The starting design is a nanobody modelled against small ribosomal subunit protein uS10 from Caldicellulosiruptor bescii.

Target: MSKAQRMRIKLKSFDYKLLEQSAKKIVETAKNTGAEVSGPVPLPTDREVITIIRAPHKYKDSREQFEIKTHKRLIDIIKPTQKTVDALMRVELPAGVDIEIKLKEV

Starting nanobody: EVQLVESGGGLVQPGRSLTLSCAASGFTFDKTIHGWYRQAPGKQRELVAAIIKKDVFPADSVKGRFTISRDNAKNSIYLQMNSLRPEDTALYYCARTGLSDSPNGLVWGQGTQVTVSS

Computed backbone of the complex, before any changes:
Amino acid sequence: MSKAQRMRIKLKSFDYKLLEQSAKKIVETAKNTGAEVSGPVPLPTDREVITIIRAPHKYKDSREQFEIKTHKRLIDIIKPTQKTVDALMRVELPAGVDIEIKLKEV
Amino acid sequence: EVQLVESGGGLVQPGRSLTLSCAASGFTFDKTIHGWYRQAPGKQRELVAAIIKKDVFPADSVKGRFTISRDNAKNSIYLQMNSLRPEDTALYYCARTGLSDSPNGLVWGQGTQVTVSS
Repeated sequence: MSKAQRMRIKLKSFDYKLLEQSAKKIVETAKNTGAEVSGPVPLPTDREVITIIRAPHKYKDSREQFEIKTHKRLIDIIKPTQKTVDALMRVELPAGVDIEIKLKEV
Repeated sequence: EVQLVESGGGLVQPGRSLTLSCAASGFTFDKTIHGWYRQAPGKQRELVAAIIKKDVFPADSVKGRFTISRDNAKNSIYLQMNSLRPEDTALYYCARTGLSDSPNGLVWGQGTQVTVSS
């Protein structure tokens, strides 16, 4: 009985350029081993607003707001081989790119 | 500093079993890929099995015989090797992927020798 596997990779980063570069590297790495790749597909961006109170008596408005956007990408690798997994294990991601990997049966 | 230390290797007869252990230090387990590699004399280092959280990916050559597992509380990774064959003779390395937000690349231990011979 043969089990087909799918590797689902979710990438997150505050930096969309690092995210795009990382997603491209992963897709290219997997394709070079002969694996079928779907994506990268953008997922909805998470948005968080942080308000910081500055030194109050020096300015009329003592508040600043920072917007933190978390960009996300989804990549599926269909029926990854030994070579695919080995190649992916050797990929280095820059700091600031978070990764989550799951293996699924098809 | 990230450090991986393998143990549990030895000389065994064909058909027997061994359990390899890998103690990790200098980082905490999370969403990264861990694995076991092996290198036989004159051959390139090859992936034996990988684990991502609770999901496992054994190489075809060892599927059904070898089982990779992890214990996050002990920062340890294990390889249960059953029905050993002479072709399983190799130096076995524990590995942690560079596919993570860590600045370190793929990290290896020093290896533990497994010899399967009559």

Framework residues Y37 and L47 rest on the target helix around D86, while I52 and F57 in CDR2 reach target L103 on a strand. In CDR3, L99 sits among hydrophobic target side chains. Numbering is sequential along each chain rather than by an antibody scheme, and residues belong to the nanobody unless marked as the target's.

All structures and outcomes here are computed predictions about the interface, not measurements. Each candidate is compared with its parent, the best design so far, and only improvements are carried forward.

In CDR3, T97 hydrogen-bonds to the backbone of target M89, and D101 lies near the like-charged target D98. Are T97->I and D101->R favourable for binding?

Result: No, they are predicted to be highly unfavourable. No reliable pose emerges. Isoleucine cannot make threonine's hydrogen bond, but either substitution could be responsible.

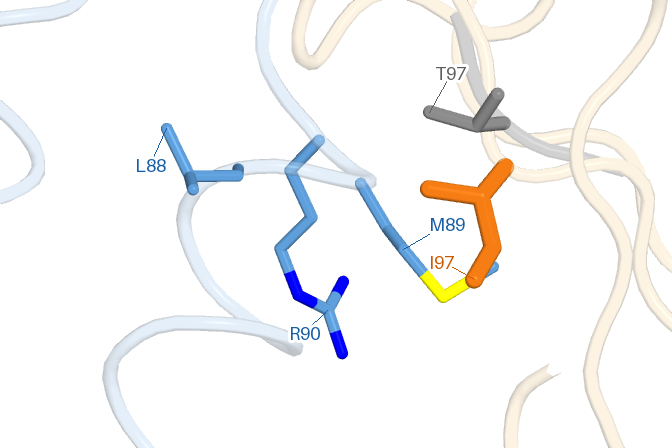
T97->I overlaid on the parent's pose near target L88, M89 and R90, with the old side chain gray, the new orange and the target blue. These views use one predicted model apiece and draw its polar contacts as dashes; the discussion ignores those that don't recur across predictions.

L99 nestles against target I26, L88, V91, L93, I99 and I101, while A50 and S100 only graze the target. Do A50->S, L99->R and S100->R disrupt association?

Result: Yes, predicted association is severely disrupted. The nanobody cannot be placed confidently, plausibly because R99 brings charge into a hydrophobic patch.

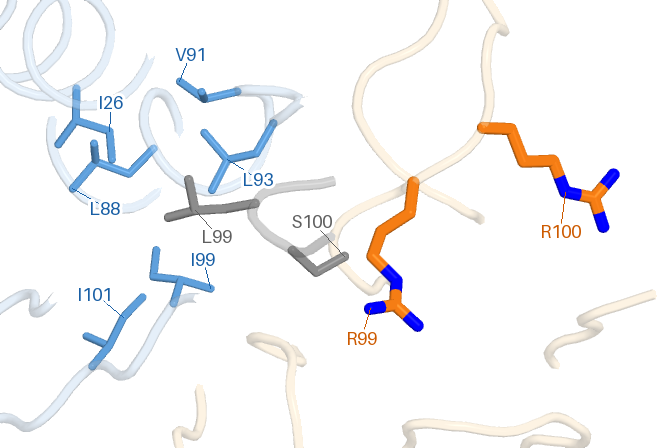
L99->R and S100->R overlaid on the parent's pose near target I26, V91 and I99.

T97 and G98 hydrogen-bond to target M89, and L106 leans on target R90. How would T97->L, G98->M and L106->Q change the interaction?

Result: They are expected to weaken it greatly. With no dependable pose, the blame cannot be divided among these CDR3 substitutions.

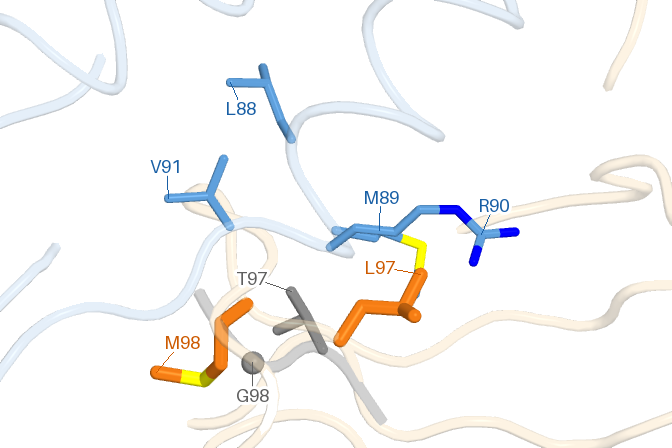
G98->M and T97->L overlaid on the parent's pose near target M89 and R90.

K53 in CDR2 forms a salt bridge with target E100, S100 grazes target L93, and D101 neighbours target D98. Are K53->G, S100->G and D101->S tolerated without loss of affinity?

Result: Yes, predicted affinity even improves, and this becomes the parent. The salt bridge disappears, and G100 and S101 touch the target only lightly. Relief of charge repulsion may explain the gain, though D101->S is not tested alone.

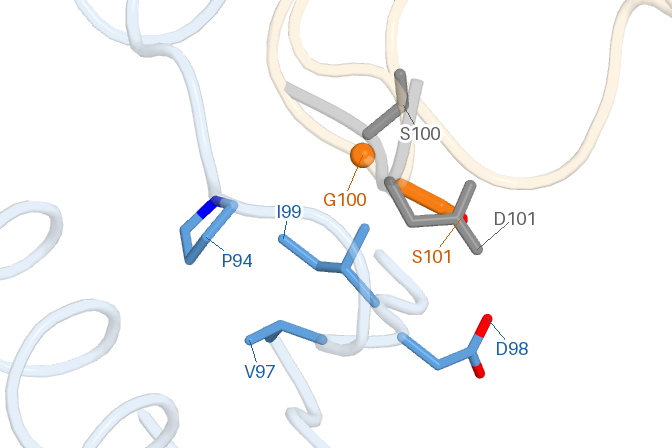
D101->S and S100->G near target P94, V97 and D98.

T97 still lies against target M89 and bonds to its backbone. Does T97->R leave affinity unchanged?

Result: No, predicted affinity increases, and R97 is kept. The pose shifts, and arginine hydrogen-bonds to the backbone of target L88 and V91 while still contacting target M89. Its longer reach probably suits these backbone groups.

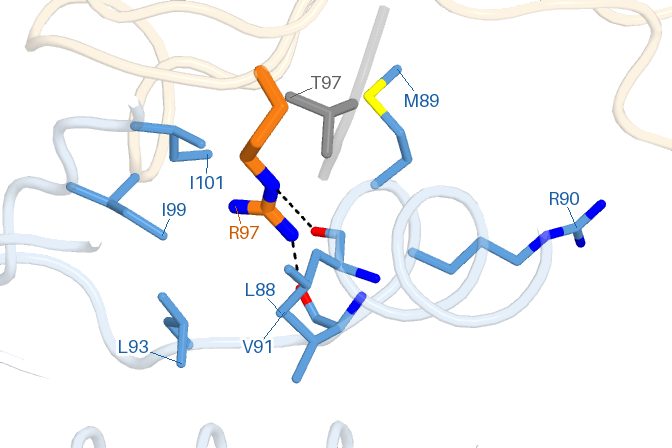
T97->R near target L88, M89 and V91.

F57 covers target P80, T81, Q82, V85 and L103. Is F57->L a favourable change?

Result: No, it is computed to be unfavourable. Leucine merely brushes target Q5, V85 and L103, and seems too small to replace the ring.

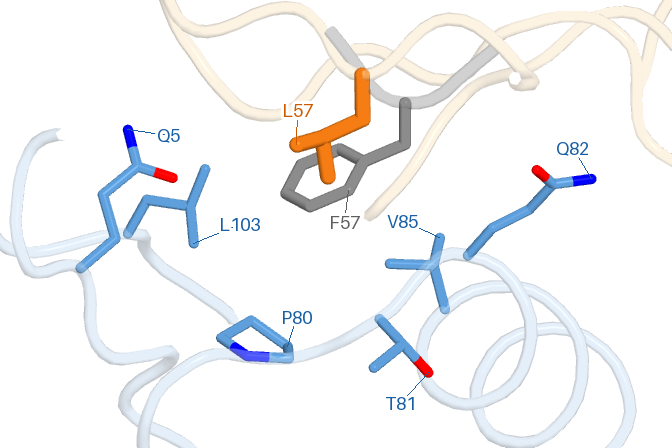
F57->L near target P80, V85 and L103.

In CDR3, N104 contacts target L93 and bonds to the backbone of target P94 and V97, while L106 grazes target M89. Do N104->Y and L106->K disrupt association?

Result: Yes, modelled association suffers. Y104 has no stable contact, while K106 bonds to the backbone of target R90 and pairs with target E92. The new polar contacts apparently do not repay what is lost.

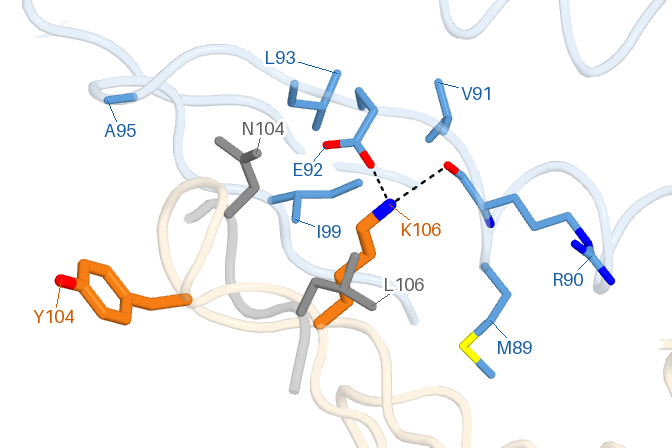
L106->K and N104->Y near target R90, E92 and L93.

P58 in CDR2 just reaches target Q82. How would P58->L change the interaction?

Result: Little change is predicted, so the parent stays. L58 makes no lasting contact and the pose shifts, with gains and losses elsewhere that may cancel.

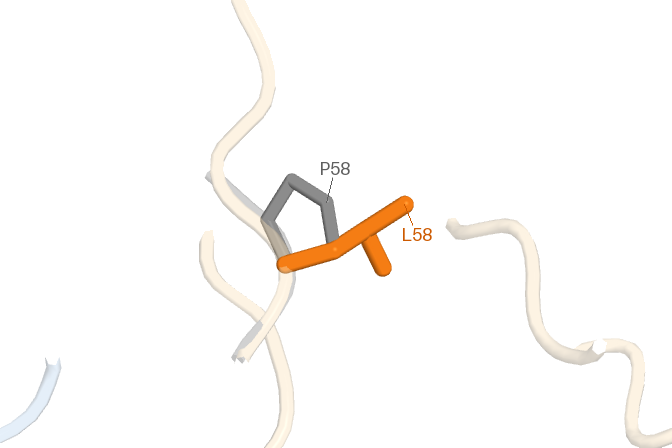
P58->L, with the parent overlaid on the new pose and no target residue close enough to draw.

F57 spans the target surface from P80 to V85 and across to target L103. Is F57->Y tolerated without loss of affinity?

Result: No, predicted affinity falls. Tyrosine keeps most of these contacts but loses target L103, suggesting that the added hydroxyl fits poorly.

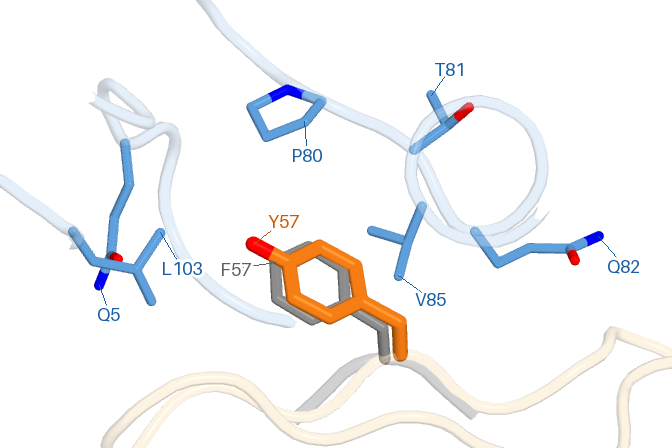
F57->Y near target Q82, V85 and L103.

I52 rests on target K102 and L103, and R96 in CDR3 skims target M89. Do I52->T and R96->S leave affinity intact?

Result: No, computed affinity drops sharply. T52 scarcely reaches target L103, and S96 has no stable contact. Lost hydrophobic bulk at 52 is a likely cause, although R96->S may contribute.

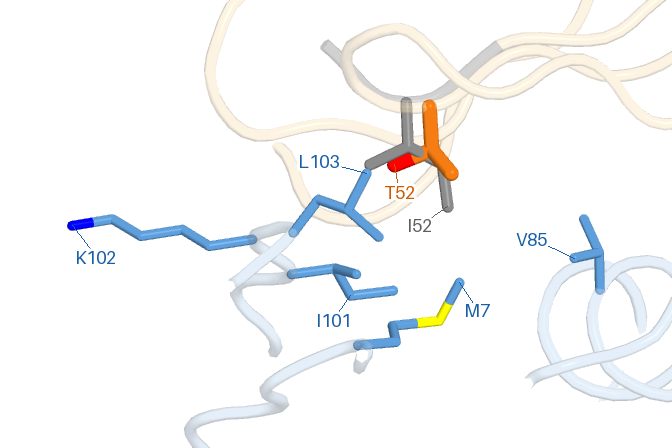
I52->T near target K102 and L103.

T32 in CDR1 shares a backbone hydrogen bond with target I101, N104 bonds to the target loop at P94, and G105 has no regular partner. Are T32->D, N104->S and G105->K favourable?

Result: They are predicted to be about neutral and are not kept. None holds a steady contact, so the lost bonds may matter little, or a new contact between P103 and target A95 may compensate.

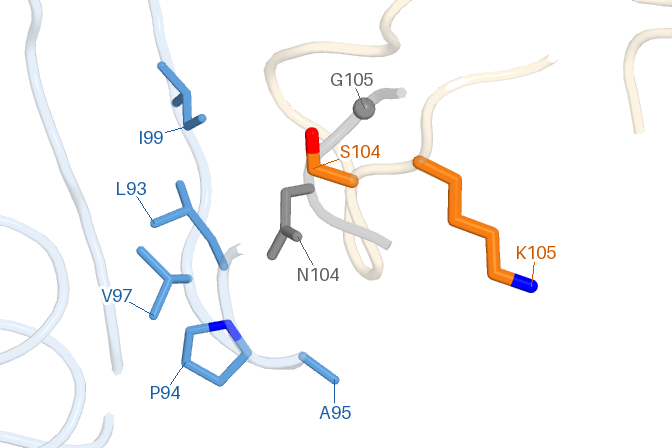
N104->S and G105->K near target L93, P94 and V97.

A95, at the base of CDR3, lightly touches target M89. Does A95->I disrupt association?

Result: Yes, predicted association weakens. Isoleucine makes fuller contact with target M89, so the contacts alone do not explain this.

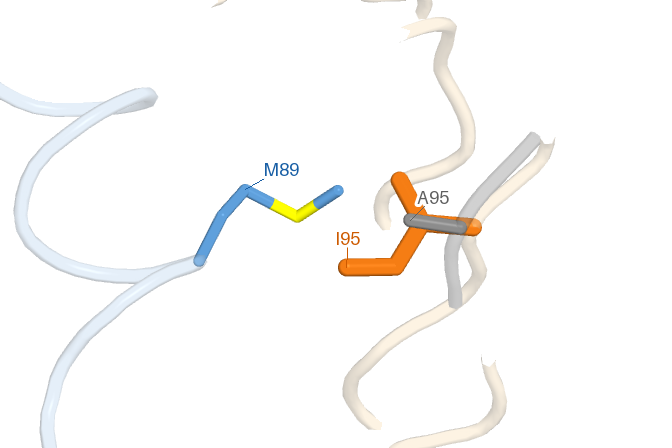
A95->I beside target M89.

R97 bonds to the backbone of target L88 and V91 and lies along target M89. How would R97->L change the interaction?

Result: It is expected to weaken it greatly. Leucine retains the contact with target M89 but loses both hydrogen bonds, implying that the polar tip matters. F57 also loses target T81 and Q82.

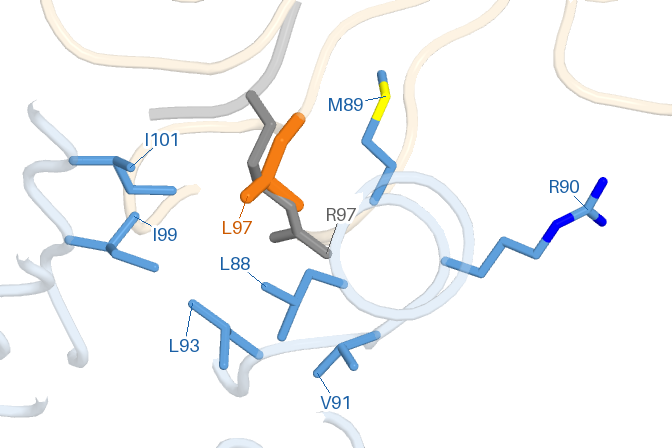
R97->L near target L88, M89 and V91.

Neither V56 in CDR2 nor P103 in CDR3 touches the target consistently. Are V56->T and P103->S tolerated without loss of affinity?

Result: Yes, predicted affinity even improves, and both pass into the parent. Neither gains a steady contact, but K31 pairs with target D98, I52 meets target I101, and S101 forms a backbone bond with target G96. The benefit is probably indirect, perhaps through loop shape.

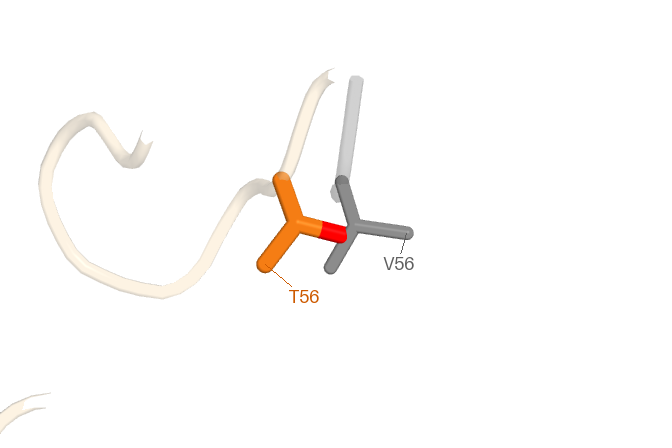
V56->T, with no target residue close enough to draw.

I52 now contacts target V85 and I101, and L106 contacts target M89 and R90. Do I52->Q and L106->V leave affinity intact?

Result: No, modelled affinity drops steeply. V106 keeps both partners, but Q52 moves to target K102, the pose shifts, and L99 loses its hold on target I99. Polar glutamine at a hydrophobic site is the likelier cause.

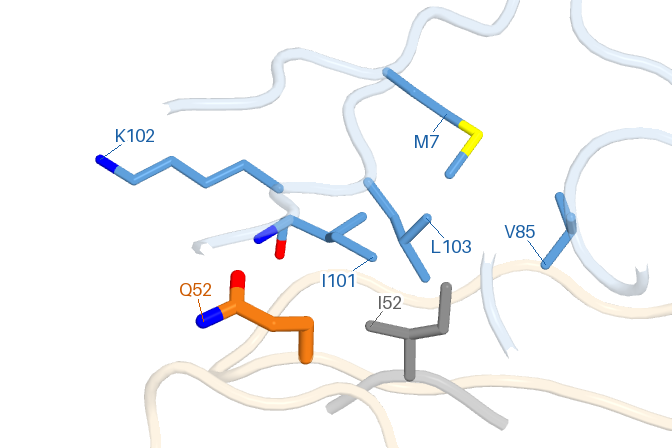
I52->Q near target V85, I101 and K102.

F57 sits against target P80, Q82, V85 and L103, and A95 grazes target M89. Are F57->Y and A95->V favourable?

Result: No, they are predicted to be very unfavourable. V95 presses on target M89, but Y57 loses target P80 and L103, and I52 loses target V85 and I101. Given the earlier single substitutions at these positions, both may contribute.

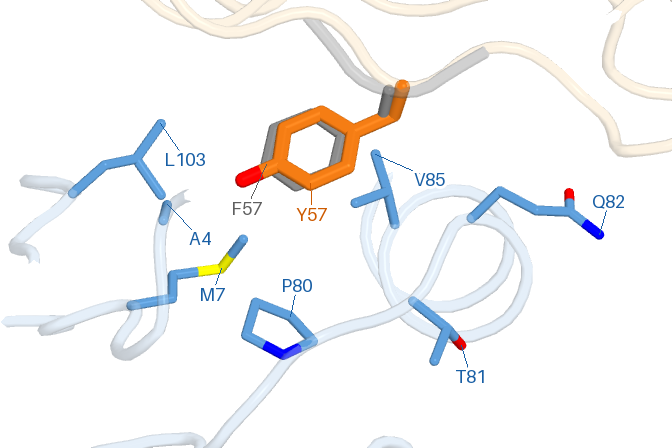
F57->Y near target P80, Q82, V85 and L103.

The F57 ring bridges target V85 in the helix and target L103 in the strand. Does F57->S disrupt association?

Result: Yes, computed association is badly disrupted. Serine only skims target Q82 and L103, presumably leaving the ring's space unfilled.

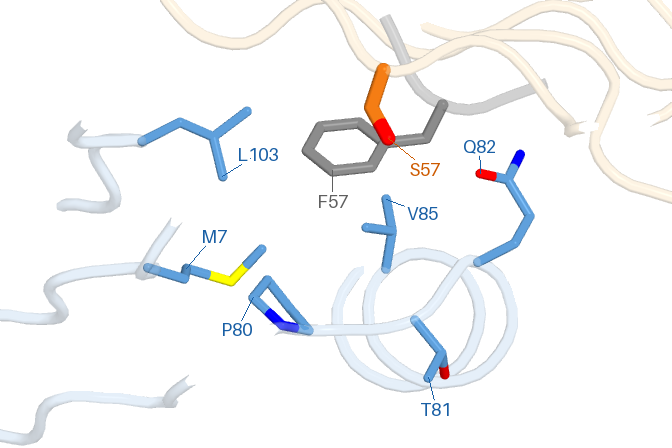
F57->S near target Q82, V85 and L103.

N104 hydrogen-bonds to the backbone of target P94. How would N104->M change the interaction?

Result: It is predicted to stay about the same, and the parent stands. Methionine makes no lasting contact, suggesting that this bond is dispensable.

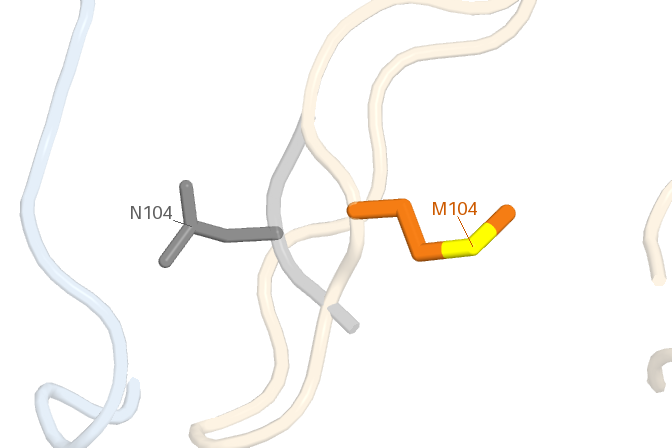
N104->M, with the parent overlaid on the new pose and no target residue close enough to draw.

The best design overall carries K53->G, V56->T, T97->R, S100->G, D101->S and P103->S. It is predicted to bind far better than the start, with a confidently modelled interface.

Final nanobody: EVQLVESGGGLVQPGRSLTLSCAASGFTFDKTIHGWYRQAPGKQRELVAAIIGKDTFPADSVKGRFTISRDNAKNSIYLQMNSLRPEDTALYYCARRGLGSSSNGLVWGQGTQVTVSS

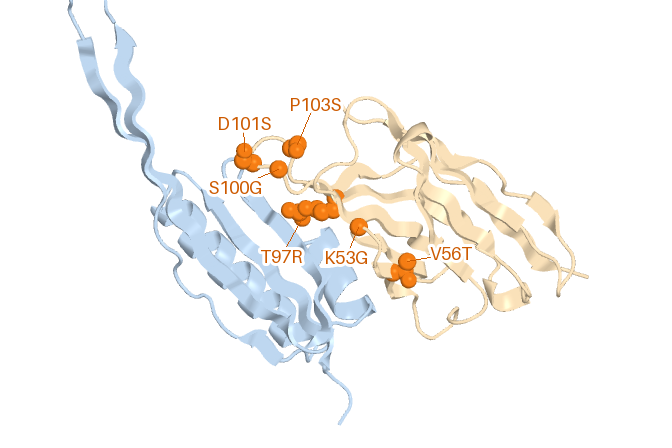
The whole final complex, with the target pale blue, the nanobody pale orange and side chains that differ from the start as orange spheres.

The predictions favour a binder that covers this target's hydrophobic surface and hydrogen-bonds to its backbone. The clearest preferences are phenylalanine at 57, against target V85 and L103, and arginine at 97, reaching the backbone around target M89 and V91. Combined substitutions suggest keeping I52 and L99 hydrophobic near target I101, and using a small, neutral residue at 101 near target D98. T56 and S103 help as a pair, whereas 58 and 104 tolerate some change.

The predictions argue against shrinking F57 or adding a hydroxyl to it, placing a purely hydrophobic side chain at 97, or enlarging A95. Less certainly, they also disfavour polar or charged side chains at 52 and 99.